The target is an HxlR family transcriptional regulator from Mycobacteriaceae, with the sequence: MKSASTPEVTDCCPDAFQWDRREDCEVRQILDRIADKWSLLIIALLDDGSMRFTELKRMIDGVSQRMLTVTLRQLERDGLVRRTVHPVVPPRVDYELTDLGRTLHETVQSLVLWTERHQADIAAARQQFDAAQAKASTGGHEQTRLRSP

The starting design is a 69-residue minibinder, with the sequence: PSDDEDELALVMALYLVRPLERRRRVGKVTDEEQDAAFAAADALIASTGSDAAPRLRRQYERLKRRFQQ

The site is mostly helical, with the hydrophobic target residues L40, L41, A44, L45, M59, V108, V112 and L113 set among polar and charged ones such as K37, D47, D48, D61, H105 and Q109. Helix 1 of the binder runs across this surface, helix 2 touches target E116, and helix 3 lies against target L45, R58, M59 and D61. All structures and outcomes described here are computed, and none has been tested experimentally. Each design is made from, and compared with, the current lead, initially the starting design.

P54→H, in binder helix 3, leaves predicted affinity about the same. The proline rests against target D61, whereas the histidine hydrogen bonds to it through the binder backbone. Neighboring binder R55 gains a salt bridge with D61 and moves away from target R58 and M59. These changes may offset one another, and the mutation is not kept.

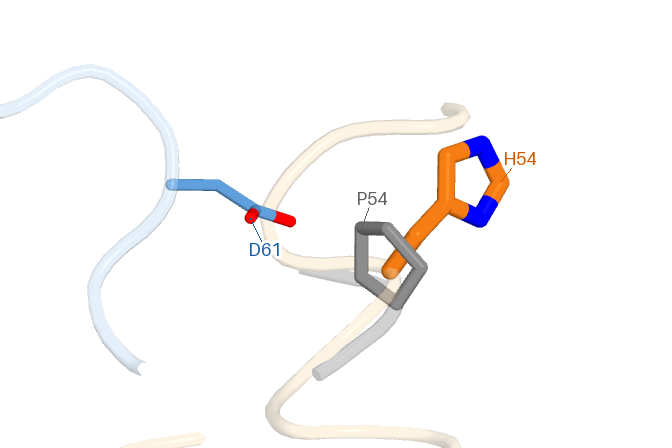
P54→H beside target D61, with the old side chain in gray, the new one in orange and the target in blue. Each close-up shows one of several predicted models, with close polar atoms joined by dashes; the text follows the consensus of the predictions, so the two can differ.

Q59→Y, further along helix 3, gives a predicted gain and becomes the current lead. Both side chains contact target M59, but an aromatic ring plausibly offers the methionine a broader nonpolar surface. Binder R25 also gains a salt bridge with target D48, and binder R55 no longer sits near the like charge of target R58.

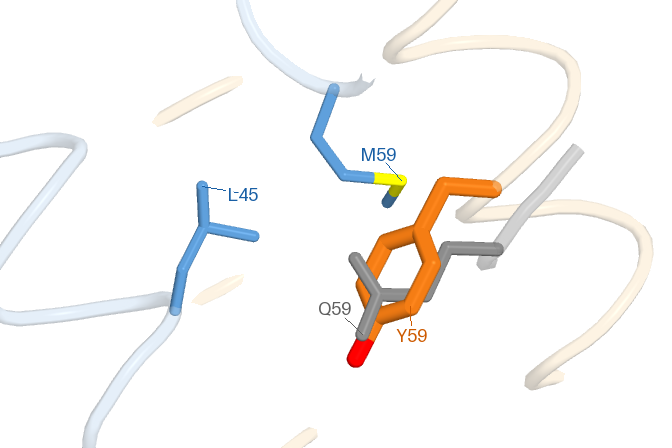
Q59→Y with target L45 and M59.

Y15→A, in helix 1, produces a large predicted loss and is discarded. The tyrosine lies among target L40, A44, H105, V108 and Q109 and hydrogen bonds to the L40 backbone. With alanine, the binder cannot be placed reliably on the target, which suggests that this large side chain anchors the interface.

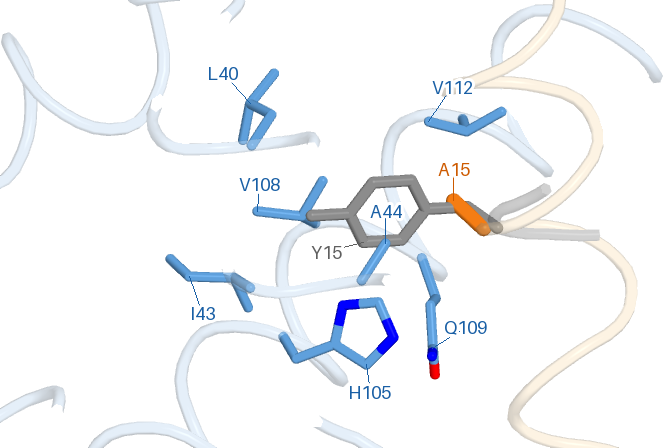
Y15→A among target L40, A44, H105, V108 and Q109.

V11→T/A36→S is favored by the calculation, and both mutations are carried forward. Threonine is close to valine in shape and keeps the same helix 1 contacts with target L40 and L41. Binder position 36, in helix 2, has no consistent contact before or after. The contacts do not explain the gain, and neither mutation can be credited alone.

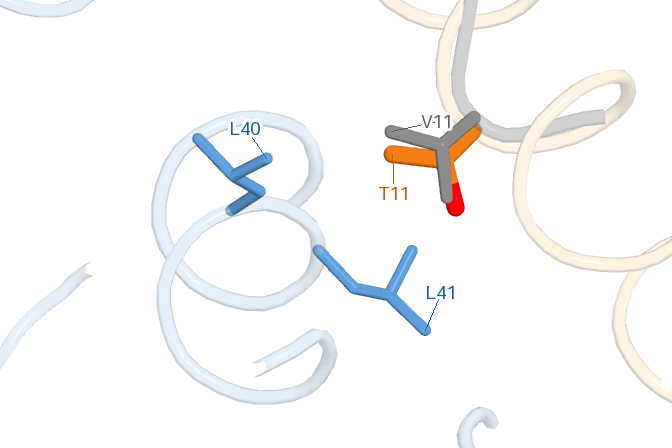
V11→T with target L40 and L41.

E7→I/E21→V, both in helix 1, is computed to be neutral and is not adopted. Binder position 7 trades a salt bridge with target K37 for packing against target W38, while binder D4 gains packing on K37. Valine at 21 removes a negative charge near target D48 but only grazes that residue. The two effects could be small or could cancel.

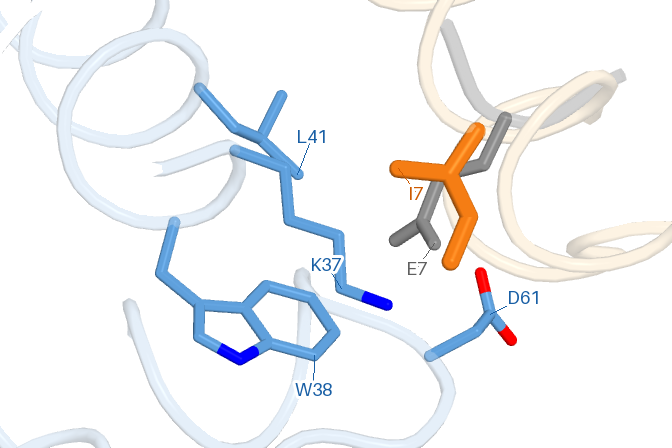
E7→I with target K37, W38, L41 and D61.

With Y15→S/V26→G, also in helix 1, predicted affinity decreases sharply, and the current lead stands. Serine hydrogen bonds to target H105 but loses the tyrosine's contacts with target L40, I43, A44, V108 and Q109. Binder position 26 has no lasting target contact, although glycine could weaken the helix. Given the earlier alanine result, the missing ring is the likelier cause.

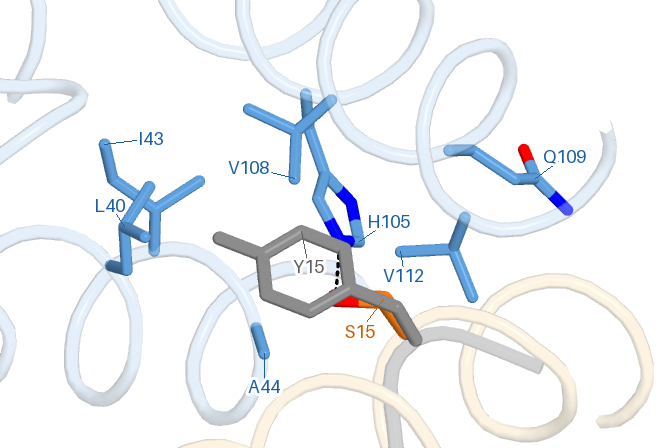
Y15→S among target L40, I43, A44, H105, V108 and Q109.

P19→Q, one helical turn beyond binder Y15, is strongly disfavored by the calculation and is dropped. Proline only brushes target D47, H105 and Q109, whereas glutamine packs against Q109. Elsewhere, binder R18 moves from target L45 to the D47 backbone, and binder R25 loses its salt bridge with target D48. The longer side chain may push helix 1 into a poorer position.

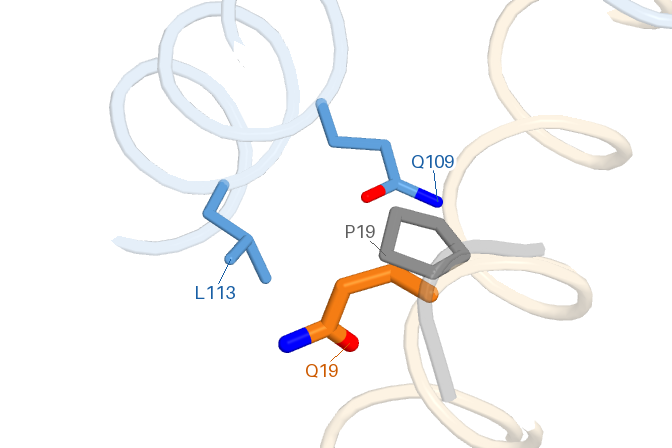
P19→Q near target Q109 and L113, with the old binder overlaid on the new pose.

The L16→A design is expected to be a weaker binder, so leucine stays. From helix 1, the leucine covers target V112 and L113, which alanine scarcely reaches. The backbone of binder Y15 also loses its hydrogen bond to target Q109. This hydrophobic patch appears to need more than a methyl group.

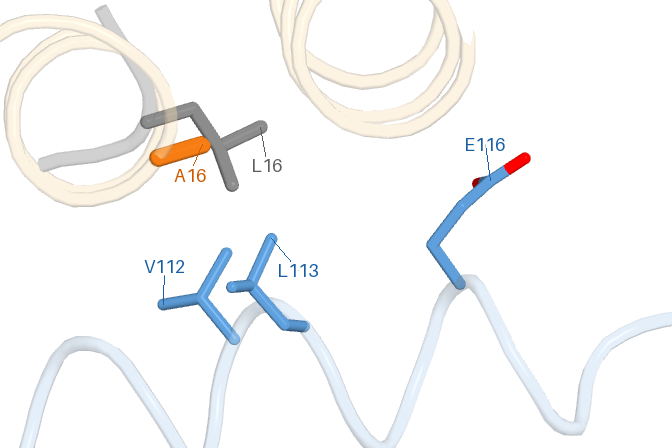
L16→A with target V112, L113 and E116.

R18→K/A53→Q is computed to be favorable and becomes the current lead. In helix 1, lysine gives up the arginine's hydrogen bond to the target L45 backbone, but lies against A44 and L45 and forms a salt bridge with target D48, replacing the one from binder R25. In the loop before helix 3, glutamine keeps the contact with target D61 and adds a hydrogen bond to its backbone. Either new polar interaction could contribute.

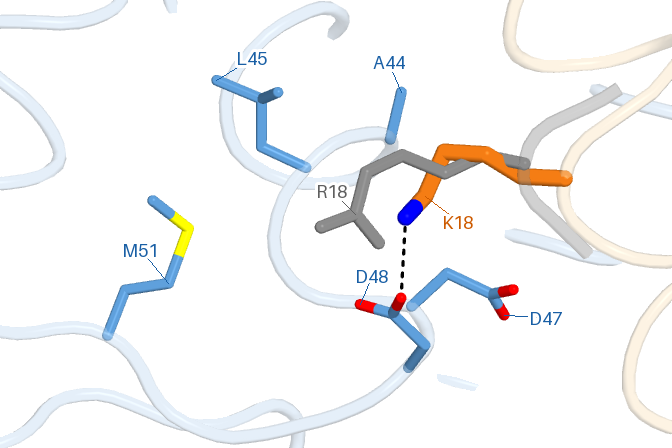
R18→K with target A44, L45, D47 and D48.

R23→K makes no appreciable difference to predicted affinity, and arginine is retained. Neither side chain at this helix 1 position engages the target steadily in these models, and the positive charge is conserved.

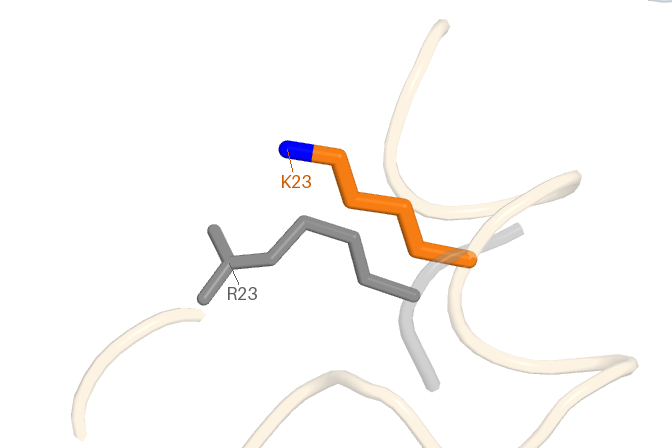
R23→K, with no target residue close enough to be drawn.

Predicted affinity increases with E7→L, which joins the current lead. The salt bridge with target K37 gives way to packing against K37 and W38, and binder D4 also packs against K37. A nonpolar side chain plausibly suits the tryptophan ring and the aliphatic stem of the lysine. Isoleucine here reached W38 without a net gain, so either leucine fits better or the accompanying E21→V masked a benefit.

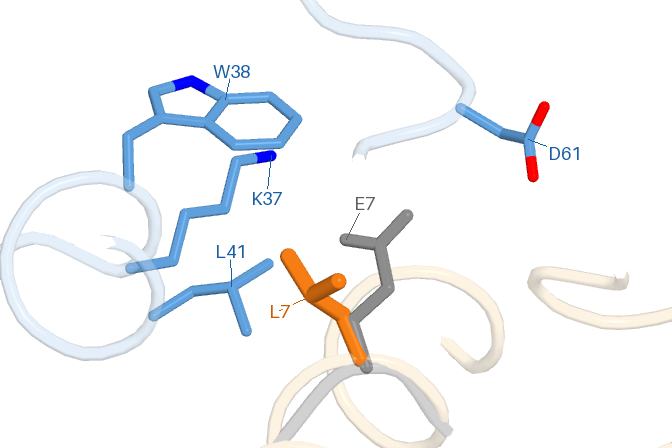
E7→L with target K37, W38, L41 and D61.

The calculation is indifferent to R22→Q, in helix 1, and the mutation is not kept. Arginine forms a salt bridge with target D47 and hydrogen bonds to its backbone, but also lies near the positive target R102. Glutamine makes no regular contact, so attraction and repulsion may be lost in similar measure.

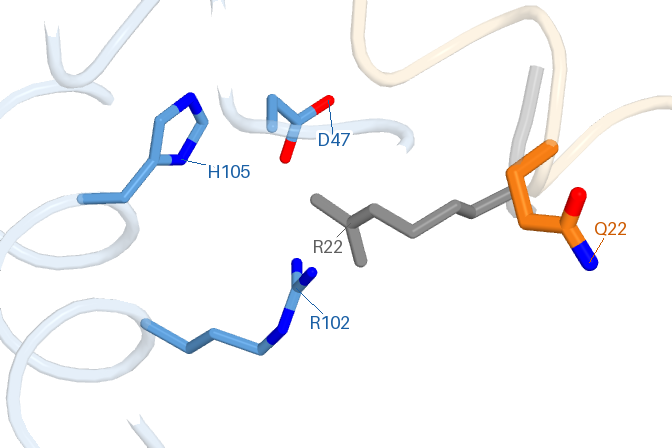
R22→Q with target D47, R102 and H105.

E61→R, in binder helix 3, yields neither a predicted gain nor a loss. The charge is reversed, but neither side chain has a persistent partner on the target. The current lead is unchanged.

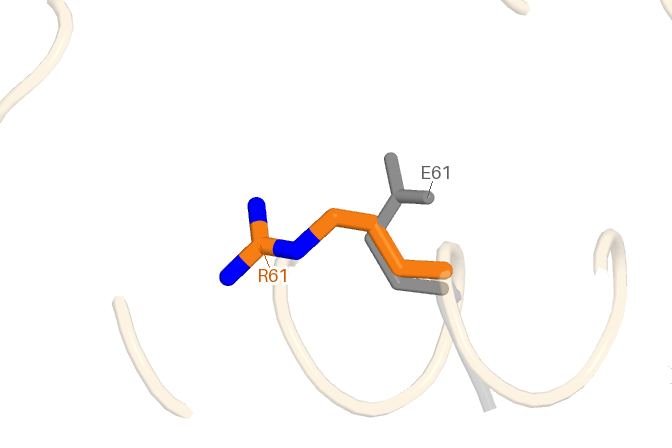
E61→R, with no target residue near enough to be shown.

T11→V/Q53→A, which restores two starting residues, is computed to be unfavorable and is set aside. Valine contacts target L40 and L41 as threonine does, while alanine loses the hydrogen bond to the target D61 backbone. Binder R55 and L56 also lose their packing against target M59, and R55 its contact with target R58. This hints that binder Q53 helps seat helix 3, although its effect is not separated from that of T11.

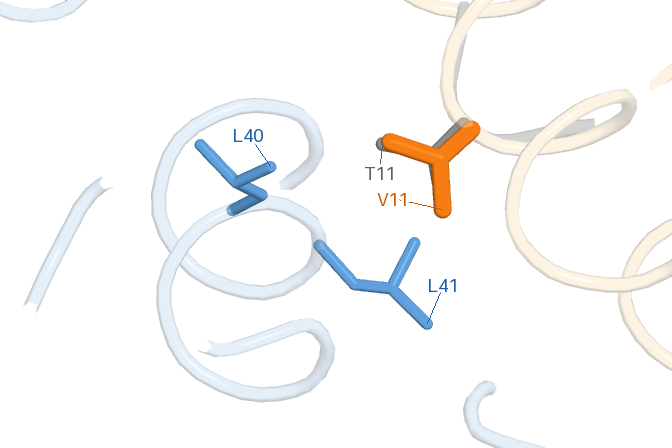
T11→V with target L40 and L41.

L14→Y/P54→N brings a predicted loss, and neither mutation is kept. In helix 1, tyrosine packs against target L41 and L45, which leucine only skims. In helix 3, packing on target D61 is replaced by a hydrogen bond from the asparagine's backbone, while binder R55 loses its own backbone bond to D61. Either mutation could be responsible, and the added contact does not ensure a better design.

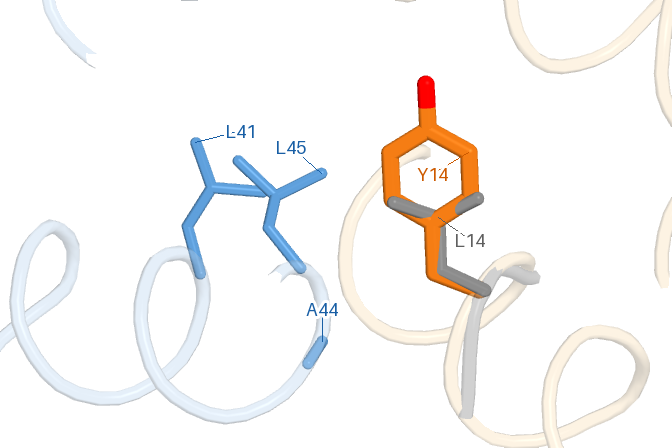
L14→Y with target L41, A44 and L45.

L56→A, in helix 3, is disfavored by the calculation and is rejected. Leucine spans target L41 and M59, whereas alanine retains only marginal contact with M59. The loss probably reflects hydrophobic surface left uncovered.

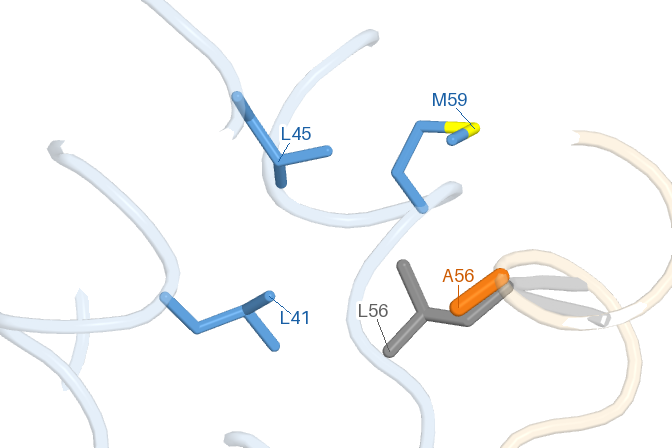
L56→A with target L41, L45 and M59.

Predicted affinity holds about level with Y59→F, and tyrosine remains in the current lead. Both rings lie against target M59. Because removing the hydroxyl has little effect, the earlier gain over glutamine probably comes from the ring.

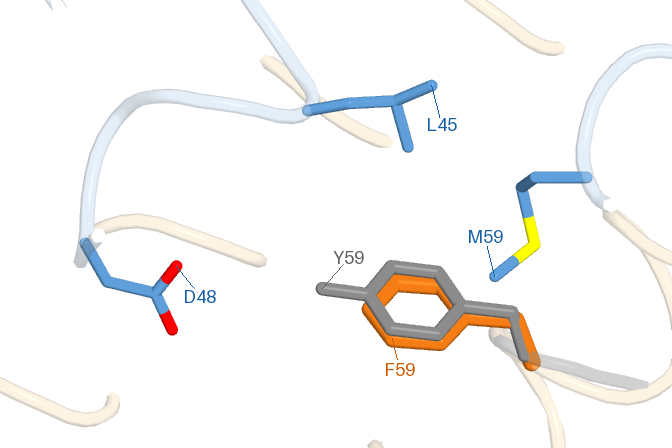
Y59→F with target L45, D48 and M59.

The P19→G design is expected to be a stronger binder and becomes the current lead. Proline at this stage rests on target Q109, while glycine hardly touches Q109 or L113. Binder Y15 gains a hydrogen bond to target H105 and loses its backbone bond to Q109. Binder K18 leaves target L45, gaining a hydrogen bond to the target A44 backbone and a salt bridge with D47, and binder E21 moves away from the like charge of target D48. Together with the glutamine result, this suggests that less bulk here lets helix 1 settle more favorably.

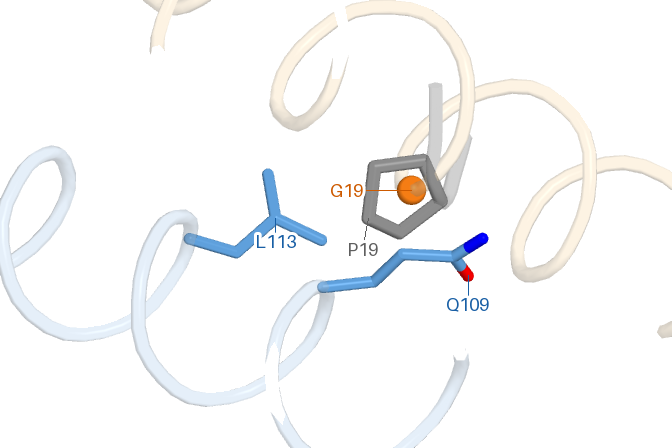
P19→G near target Q109 and L113, with the old binder overlaid on the new pose.

This design, E7→L/V11→T/R18→K/P19→G/A36→S/A53→Q/Q59→Y relative to the start, is the best overall, with a large predicted gain and a confidently modelled interface. Its sequence is: PSDDEDLLALTMALYLVKGLERRRRVGKVTDEEQDSAFAAADALIASTGSDAQPRLRRYYERLKRRFQQ

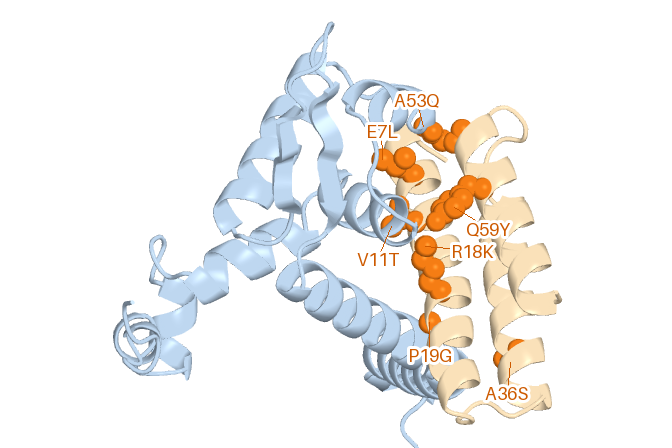
The final complex, with the target in pale blue, the binder in pale orange and the side chains that differ from the start as orange spheres.

Against this target, the predictions favor an aromatic anchor supported by aliphatic packing. Binder Y15 fills the space among target L40, A44, H105, V108, Q109 and V112, with hydrogen bonds to H105 and the L40 backbone. Binder L16 covers target V112 and L113, binder L56 covers target L41, L45 and M59, and binder L7 lies against target K37, W38 and L41. Target M59 is suited by tyrosine or phenylalanine at binder position 59, and glycine is the best residue tried at binder position 19.

Around this core, the favored design pairs binder K18 with target D47 and D48, binder Q53 with the target D61 backbone, binder T11 with target L40 and L41, and binder S36 with target E116, although these mutations were tested only in pairs. Further salt bridges, not tested directly, join binder D4, R55 and R66 to target K37, D61 and D48, respectively. Binder positions 22, 23 and 61 tolerate the mutations tried, but R22 and R23 make new contacts in the final model, so their tolerance may not carry over. The predictions argue against small side chains at binder positions 15, 16 and 56, against glutamine at 19, and against the combinations L14→Y/P54→N and T11→V/Q53→A.